# How a nanobody meets a peroxiredoxin: reading one interface change by change

## The starting pose

The target is a peroxiredoxin from a Nitrospinota bacterium, and the chain used here may be only one domain of it. The binder is a nanobody, numbered sequentially along its chain rather than by an antibody scheme.

Target sequence: MSNGPTSGAQFVIFAHSGDYDRLYQVATLAVSASANGDDVRVILFFEALRRFADDDLDDTRLPASYGEEGSRIEARMKKARAHSVSDLIDTARQTGKLKLYACAAQVKFLDLSEEDLEGIVDEVISLPNFLKQTSGARTKLFI

Starting binder sequence: EVQLVESGGGLVQAGGSLRLSCVASGITIDNDRVAWYRQPPGNERDWVATIIFGIAAYADSVKGRFTVSRDNAKNTLYLQMNSLEPEDTATYYCWDKYNSIWGQGTLVTVSS

Predicted complex (target, then binder):
């Protein structure tokens, strides 16, 4: 089956935050775009990379600015049986449309080993090379 | 207690269609936690389709031929299978990831 002119385009996310609300948004965008057939590429930086490498995506670390409302939001998500960040990422991967990258400089900054990233990301890449590969992306988001 | 019951399997000629049903009890399927898998003879179970956030996602091998949907009033997940090929022969299961519960499965056999 050939690709039509409206087949998926590159959908790129630059993810740096380890806050749960932002990771949730990264995950929901990745699964939604993947399900729509887009070529989804997520590059991880800083705390986002740490959360993926530590495999603790489902720890609901909301920003402190939420105050006491943060606990209420977490409780409502649990009552609704909301999909976890890890479930959403796994679903996006199942489509075959998601590729996860670790920024090579951030791997060094965070002192991450190859074992830490095994099964976590698809590729360790320099930011200049990532930008070259994604120069034609239809969508670029920084979260 | 969570229970998933699949039905609608059977023998069909290549090119034909079938509609599978997965009736859930003890959970509600409106949160997209139930997915379709299949196990071809002598092989491992493979993911087929999921509804997540109201969006359908499919394995590449079935994309364009299969449609997943749900009826929240009947607490039922459906898999409409069109343009069936002999390679689609498998036992089809629904799976609740949250409780790690499988249904008993429904056999689909596609003859050439």
């Amino acid at each position: 089956m050939s690709n039509g002119p409206t087949s998926g385009a590159q959908f790129v996310i630059f993810a740096h935050s380890g806050d749960y609300d932002r990771l949730y948004q990264v995950a929901t965008l990745a699964v939604s775009a993947s399900a729509n057939g887009d070529d989804v590429r997520v590059i991880l930086f800083f705390e986002a990379l740490r959360r993926f490498a530590d495999d603790d995506l489902d720890d609901t670390r909301l920003p402190a600015s939420y105050g006491e409302e943060g606990s209420r939001i977490e409780a409502r998500m649990k009552k609704a049986r909301a999909h976890s960040v890890s479930d959403l990422i796994d679903t996006a991967r199942q489509t075959g449309k998601l590729k996860l990258y670790a920024c090579a400089a951030q791997v060094k900054f965070l002192d991450l080993s190859e074992e830490d990233l095994e099964g976590i990301v698809d590729e360790v890449i320099s930011l200049p090379n990532f930008l070259k590969q994604t120069s034609g992306a239809r969508t670029k988001l920084f979260i | 207690e969570v229970q998933l019951v699949e039905s609608g399997g059977g023998l069909v000629q290549a090119g034909g269609s079938l509609r599978l049903s997965c009736v859930a009890s003890g959970i509600t399927i409106d949160n997209d936690r139930v997915a379709w898998y299949r196990q071809p003879p002598g092989n491992e179970r493979d993911w087929v389709a999921t509804i997540i956030f109201g969006i359908a996602a499919y394995a590449d091998s079935v994309k364009g031929r299969f449609t997943v949907s749900r009826d929240n009033a009947k607490n039922t997940l459906y898999l409409q299978m069109n343009s069936l090929e002999p390679e689609d022969t498998a036992t089809y299961y629904c799976w609740d990831k949250y409780n790690s519960i499988w249904g008993q499965g429904t056999l689909v056999t596609v003859s050439s």

The structures below were predicted by computer, and the outcomes were scored from those predicted interfaces; nothing here was measured.

In the starting model, the binder lay across target helices and the loop around the target's Arg81 and His83. From CDR1, binder Arg33 hydrogen-bonded to the backbone of Ala82 and packed against His83. CDR2 supplied a greasy patch: Ile52 met His83 and Leu88, Phe53 met Thr28, Val31 and Leu88, and Ile55 met Ser32 and Ala35. In CDR3, binder Lys97 formed salt bridges with Asp87 and Asp90, while Tyr98 packed on Arg81. Framework residues Tyr37 and Trp47 touched Gln94 and its surroundings, and binder Lys63 sat near the target's own Lys97, a pairing of like charges.

## The CDR2 patch and the CDR3 lysine

The first variant combined Ala57 to Ile in CDR2 with Lys97 to Arg in CDR3. The binding outcome for this pair, with the starting design as the point of comparison, was predicted to be a wash, so the start stayed in place. Ala57 had only grazed the target's Ala35 and Thr95; Ile57 packed properly on Ala35, but neighboring Ile55 lost Ser32. Arg97 kept its packing on Asp87 and hydrogen-bonded to Thr91, in place of the lysine's salt bridges. Arginine preserves the positive charge facing this acidic patch, which may be why little changed.

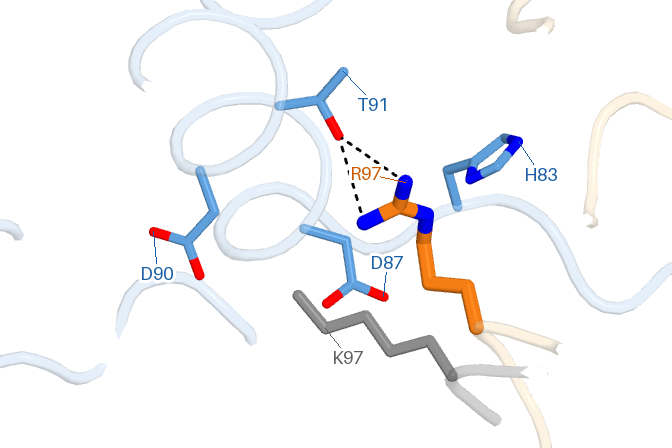
Close-up of binder Lys97 to Arg, with the old side chain in gray, the new one in orange and the target's His83, Asp87, Asp90 and Thr91 in blue. In every panel, a dashed line is a polar contact in that particular model; the text follows the consensus of the predictions, so the two can differ.

The next variant carried Ile52 to Thr and Phe53 to Met, both in CDR2. The way I see it, the pair was a predicted loss for binding, and it was not carried forward. Ile52 had rested on His83 and Leu88, and Phe53 on Thr28, Val31 and Leu88. The model placed neither replacement with confidence, so new contacts can't be described. Threonine is smaller and more polar than isoleucine, which probably suits the greasy side of Leu88 less well.

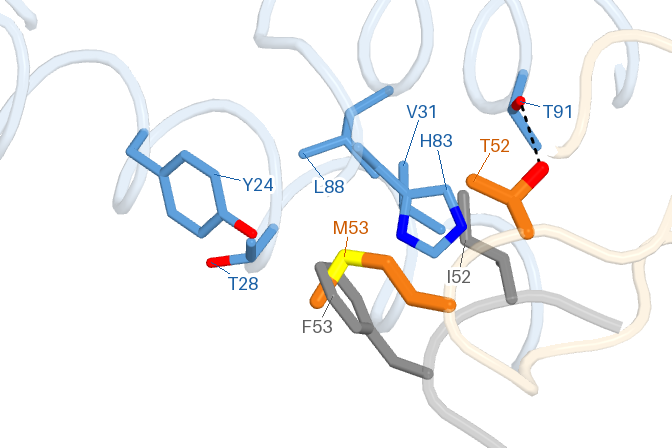
Close-up of binder Ile52 to Thr and Phe53 to Met, with the target's Tyr24, Thr28, Val31, His83, Leu88 and Thr91.

Another variant paired Ile52 to Arg with Lys97 to Tyr. With both applied, contact with the target was predicted to weaken greatly, and the starting design remained the best design so far. Neither new side chain had a trustworthy position. What was given up is clearer: a greasy contact with His83 and Leu88 at position 52, and salt bridges with Asp87 and Asp90 at position 97. Tyrosine carries no positive charge to offer those acids, a likely part of the problem, though the two changes can't be separated.

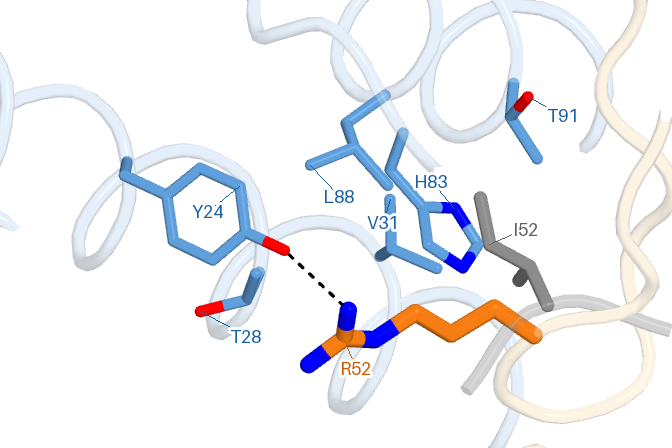
Close-up of binder Ile52 to Arg, with the target's Tyr24, Thr28, Val31, His83, Leu88 and Thr91.

## CDR1 and the outer edge of CDR2

Next came Arg33 to Lys in CDR1 with Tyr58 to Val in CDR2. The binding outcome for this pair, set against the best design so far, was predicted to be a wash, and neither change was kept. Lys33 traded the arginine's contacts with Ala82 and His83 for a hydrogen bond to Thr91. Tyr58 had only brushed Thr95, and Val58 held no steady contact. Elsewhere, Ile52 gained packing on Asp87, the Phe53 backbone hydrogen-bonded to His83, and binder Asp60 formed a salt bridge with the target's Lys97. Against that, Phe53 lost Val31 and Ile55 lost Ala35. Gains and losses may simply have offset each other.

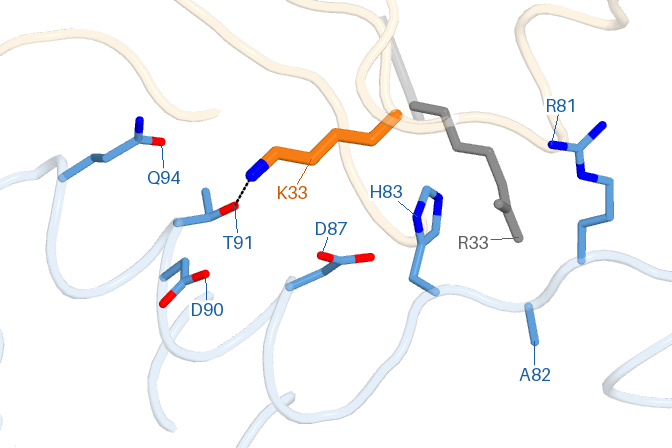
Close-up of binder Arg33 to Lys, with the target's Arg81, Ala82, His83, Asp87, Asp90, Thr91 and Gln94.

Phe53 to Ser and Ile55 to Thr were then tried together. As I see it, this pair was a large predicted loss for binding, and it was dropped. Phe53 had covered Thr28, Val31 and Leu88, while Ile55 had covered Ser32 and Ala35. The new side chains had no reliable placement. Two smaller, polar groups replacing two greasy ones at once probably left much of this surface poorly covered.

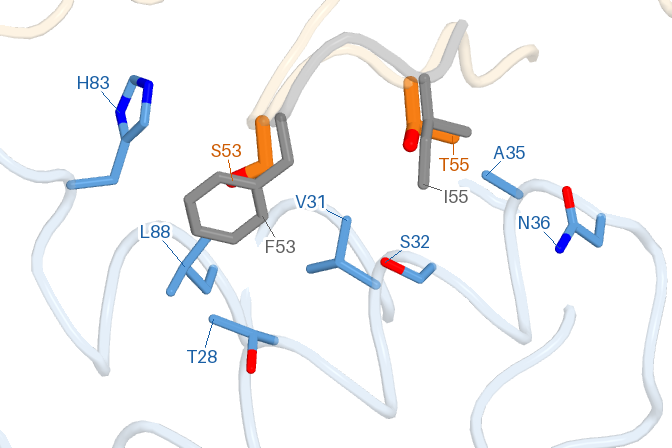
Close-up of binder Phe53 to Ser and Ile55 to Thr, with the target's Thr28, Val31, Ser32, Ala35, Asn36, His83 and Leu88.

## CDR3 against the acidic patch

Lys97 to Tyr returned, this time alongside Asn31 to Trp in CDR1. When these were applied, contact with the target was predicted to weaken greatly, so the best design so far was still the start. Asn31 had made only light contact with Ala80, Arg81 and His83, and Lys97 had bridged to Asp87 and Asp90. Neither aromatic replacement was confidently placed. The missing positive charge at 97 again offers a plausible reason, but the much bulkier Trp31 could also have contributed.

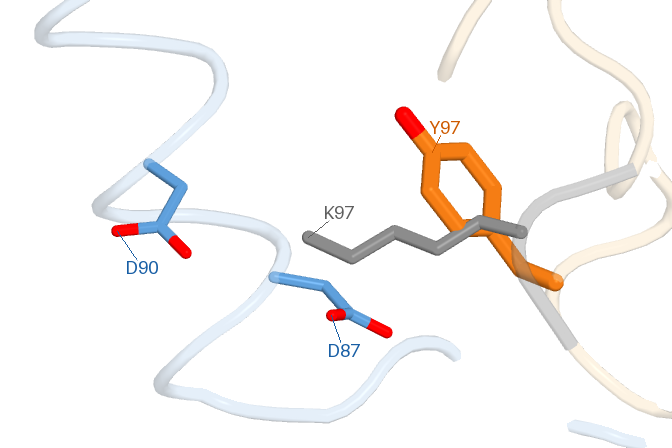
Close-up of binder Lys97 to Tyr, with the target's Asp87 and Asp90.

A further variant changed both CDR3 contacts, Lys97 to Leu and Tyr98 to Ala. The binding outcome for the pair, compared with the best design so far, was predicted to be a large loss, and neither change went forward. The lysine's salt bridges and the tyrosine's packing on Arg81 were both at stake, and neither substitute had a dependable pose. Leucine is greasy and uncharged, a poor expected partner for two aspartates.

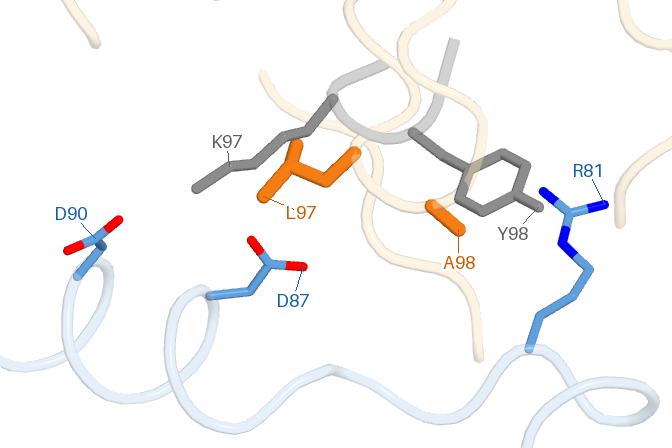
Close-up of binder Lys97 to Leu and Tyr98 to Ala, with the target's Arg81, Asp87 and Asp90.

## The center: positions 33 and 52

Arg33 to Lys was tried again, now with Ile52 to Val. The way I see it, this pair was a large predicted gain for binding, and both changes were carried forward in a new best design so far. Lys33 now packed on Asp87 and hydrogen-bonded to its backbone and to Thr91. Val52 kept the isoleucine's contacts with His83 and Leu88 and added Thr91. Around them, the backbone of binder Thr28 hydrogen-bonded to Arg81, Asn31 to the backbone of Ala80, and Thr50 packed on Thr91. Phe53 lost Val31, and Ile55 lost Ser32 and Ala35. A positive lysine beside Asp87 is a sensible match, but the pair was modelled together, so neither change can claim the gain.

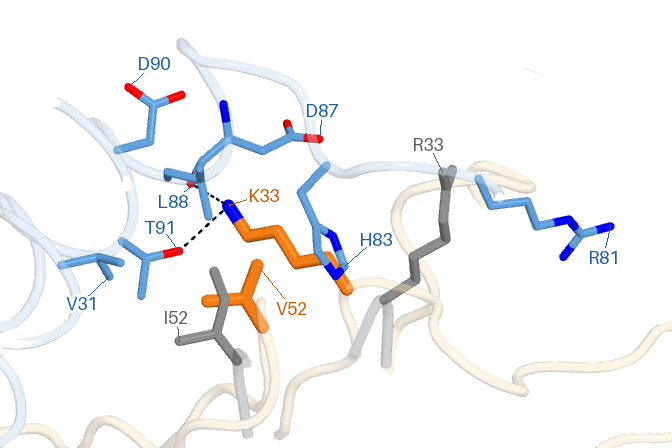
Close-up of binder Arg33 to Lys and Ile52 to Val, with the target's Val31, Arg81, His83, Asp87, Leu88, Asp90 and Thr91.

From that design, Asp32 to Tyr and Lys33 to Tyr were made side by side in CDR1. With both in place, contact with the target was predicted to weaken, and the two were set aside. Tyr32 packed on Arg81 and hydrogen-bonded to it, but the aspartate's salt bridge was gone. Tyr33 packed on His83 and Asp87 and kept a hydrogen bond to Thr91. Ile55 regained Ser32 and binder Lys97 bridged to Asp90, while the Thr28 backbone lost Arg81. The tyrosines made plenty of contact, so the loss may reflect the two charges they removed, each opposite in sign to its target neighbor.

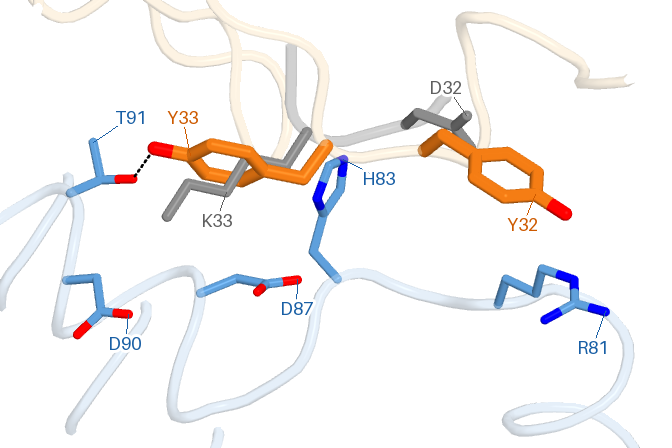
Close-up of binder Asp32 to Tyr and Lys33 to Tyr, with the target's Arg81, His83, Asp87, Asp90 and Thr91.

Lys33 to Arg was next combined with Val52 to Arg. The binding outcome for the two, judged against the best design so far, was predicted to be a large loss, and they were not kept. Lys33's contacts with Asp87 and Thr91, and Val52's with His83, Leu88 and Thr91, had no confidently modelled replacements. A long, charged side chain seems a poor stand-in for a small greasy one near Leu88.

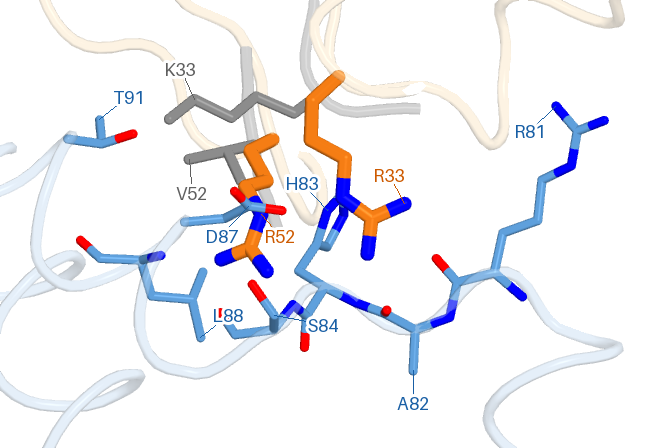
Close-up of binder Lys33 to Arg and Val52 to Arg, with the variant laid onto the earlier design's pose and the target's Arg81, Ala82, His83, Ser84, Asp87, Leu88 and Thr91.

A related variant kept Lys33 to Arg but used Val52 to His. To my eye, this pair was also a large predicted loss for binding, and the best design so far was unchanged. The same contacts were given up, again without a reliable new pose. Histidine is more polar than valine, which may fit Leu88 poorly, though Arg33 was present here too and may share the blame.

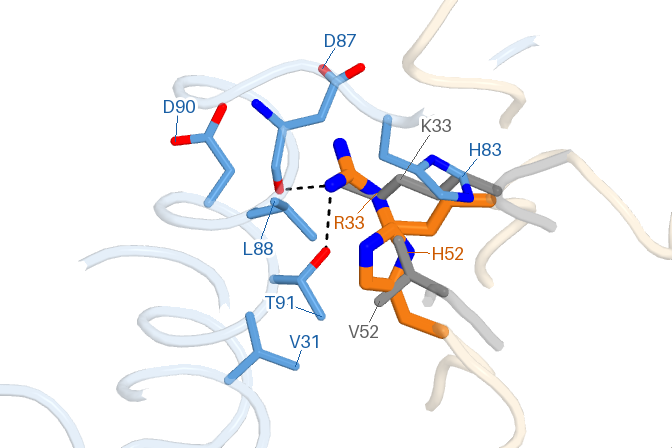
Close-up of binder Lys33 to Arg and Val52 to His, with the target's Val31, His83, Asp87, Leu88, Asp90 and Thr91.

## The loop tips of CDR1 and CDR2

Thr28 to Asp in CDR1 was paired with Phe53 to Leu in CDR2. When they were applied, contact with the target was predicted to weaken, and neither was retained. Asp28 made no steady contact, losing the backbone hydrogen bond to Arg81. Leu53 still packed on the target's Thr28 and Leu88 but lost both its packing on His83 and its backbone hydrogen bond there. Ile55 gained Ser32, yet Asn31 lost Ala80, Lys33 its packing on Asp87, and Thr50 its packing on Thr91. Leucine lacks the aromatic ring of phenylalanine, which may help explain the lost touch with His83.

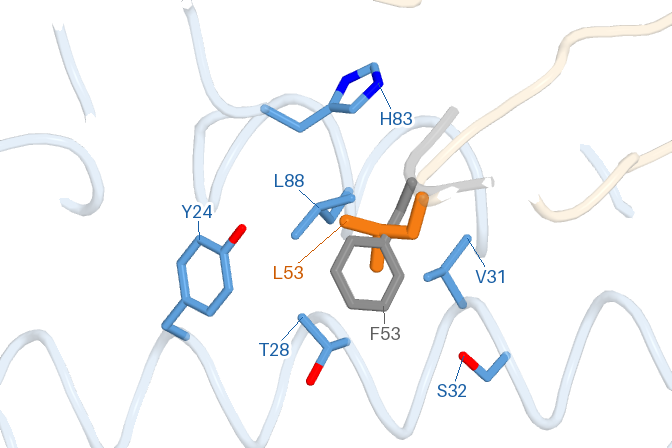
Close-up of binder Phe53 to Leu, with the target's Tyr24, Thr28, Val31, Ser32, His83 and Leu88.

Asp32 to Arg was then tested with Ile55 to Leu. The binding outcome for this pair, relative to the best design so far, was predicted to be a large loss, and both were discarded. Asp32 had held a salt bridge with Arg81, and Ile55 had packed on Val31. No confident placement emerged for either new side chain. Arginine at 32 would bring positive charge toward a positive target residue, a likely source of trouble; the share due to Leu55 is unknown.

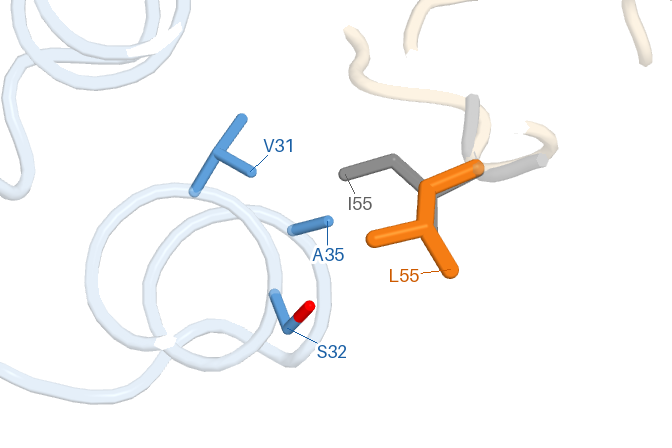
Close-up of binder Ile55 to Leu, with the target's Val31, Ser32 and Ala35.

## Around Arg81 and His83

Lys33 to Ser and Tyr98 to Val came together. As I read it, this pair was a large predicted loss for binding, and it went no further. Ser33 reached nothing steadily, giving up Asp87 and Thr91, and Val98 merely grazed Arg81. Val52 gained Val31 and Ile55 gained Ser32, but Asn31 lost Ala80, Asp32 lost its salt bridge with Arg81, and Thr50 lost Thr91. Serine is short and uncharged, so it probably can't do the lysine's job beside Asp87.

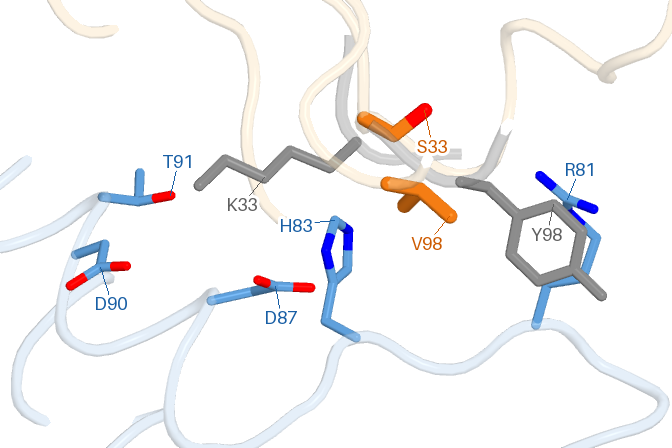
Close-up of binder Lys33 to Ser and Tyr98 to Val, with the target's Arg81, His83, Asp87, Asp90 and Thr91.

The last variant joined Phe53 to Asp with Tyr98 to Arg. With both applied, contact with the target was predicted to strengthen, and both changes were carried forward. Asp53 lost the phenylalanine's packing on Thr28 and Leu88 but kept His83, through packing and a backbone hydrogen bond. Arg98 still packed on Arg81 despite the like charge. The binder's Asp30 backbone gained a hydrogen bond to Arg81, Ile55 gained Ser32, and Asp60 bridged to the target's Lys97. In exchange, the Thr28 backbone lost Arg81, Ile55 lost Val31, and binder Lys97 lost its packing on Asp87. An acidic residue may suit the neighborhood of His83 and Arg81, but the contacts don't explain why Arg98 would help, or whether it did.

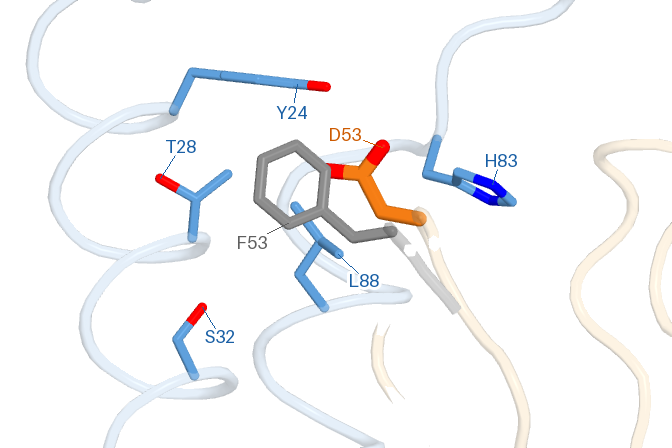
Close-up of binder Phe53 to Asp, with the target's Tyr24, Thr28, Ser32, His83 and Leu88.

This last variant was the overall best, with a large predicted improvement over the start and a moderately confident interface. It carried Arg33 to Lys, Ile52 to Val, Phe53 to Asp and Tyr98 to Arg.

Final binder sequence: EVQLVESGGGLVQAGGSLRLSCVASGITIDNDKVAWYRQPPGNERDWVATIVDGIAAYADSVKGRFTVSRDNAKNTLYLQMNSLEPEDTATYYCWDKRNSIWGQGTLVTVSS

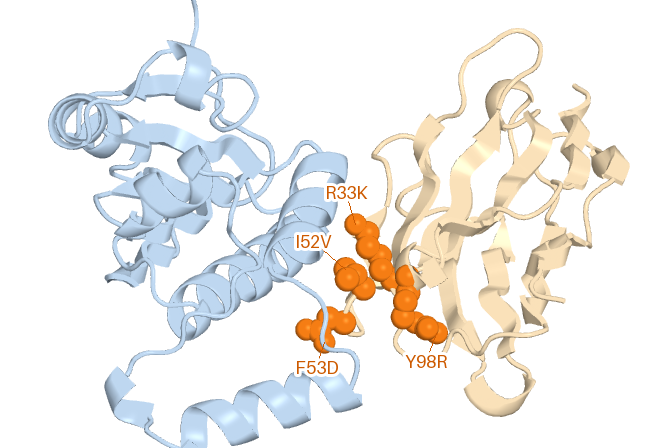
The whole final complex, with the target in pale blue, the binder in pale orange and the side chains that differ from the start as orange spheres.

## What this target wants from a binder

The predictions favor matching charge to charge. Opposite Asp87 and Asp90, binder position 97 favors a positive side chain: arginine was tolerated, while tyrosine and leucine appeared only in large losses, always with a partner change. Position 33 favors lysine in the final setting, where it reaches Asp87 and Thr91; tyrosine and serine fared worse in pairs, and arginine served the start but not the later variants that also altered position 52. Position 32 favors aspartate, facing Arg81.

Position 52 favors a compact greasy residue, valine or isoleucine, against His83 and Leu88; threonine, histidine and arginine all came with losses. Isoleucine at 55 is worth keeping, since threonine and leucine both sat in heavily losing pairs.

Position 53 resists a simple rule. Methionine, leucine and serine came with losses, yet aspartate arrived with a gain while holding on to His83. Position 98 is equally unsettled: arginine was in the winning pair, and alanine and valine in losing ones, but none was tested alone. The predictions advise against stripping charge from positions 32, 33 and 97, or putting polar or charged groups at 52. Single changes at 53 and 98 would be the most useful next test.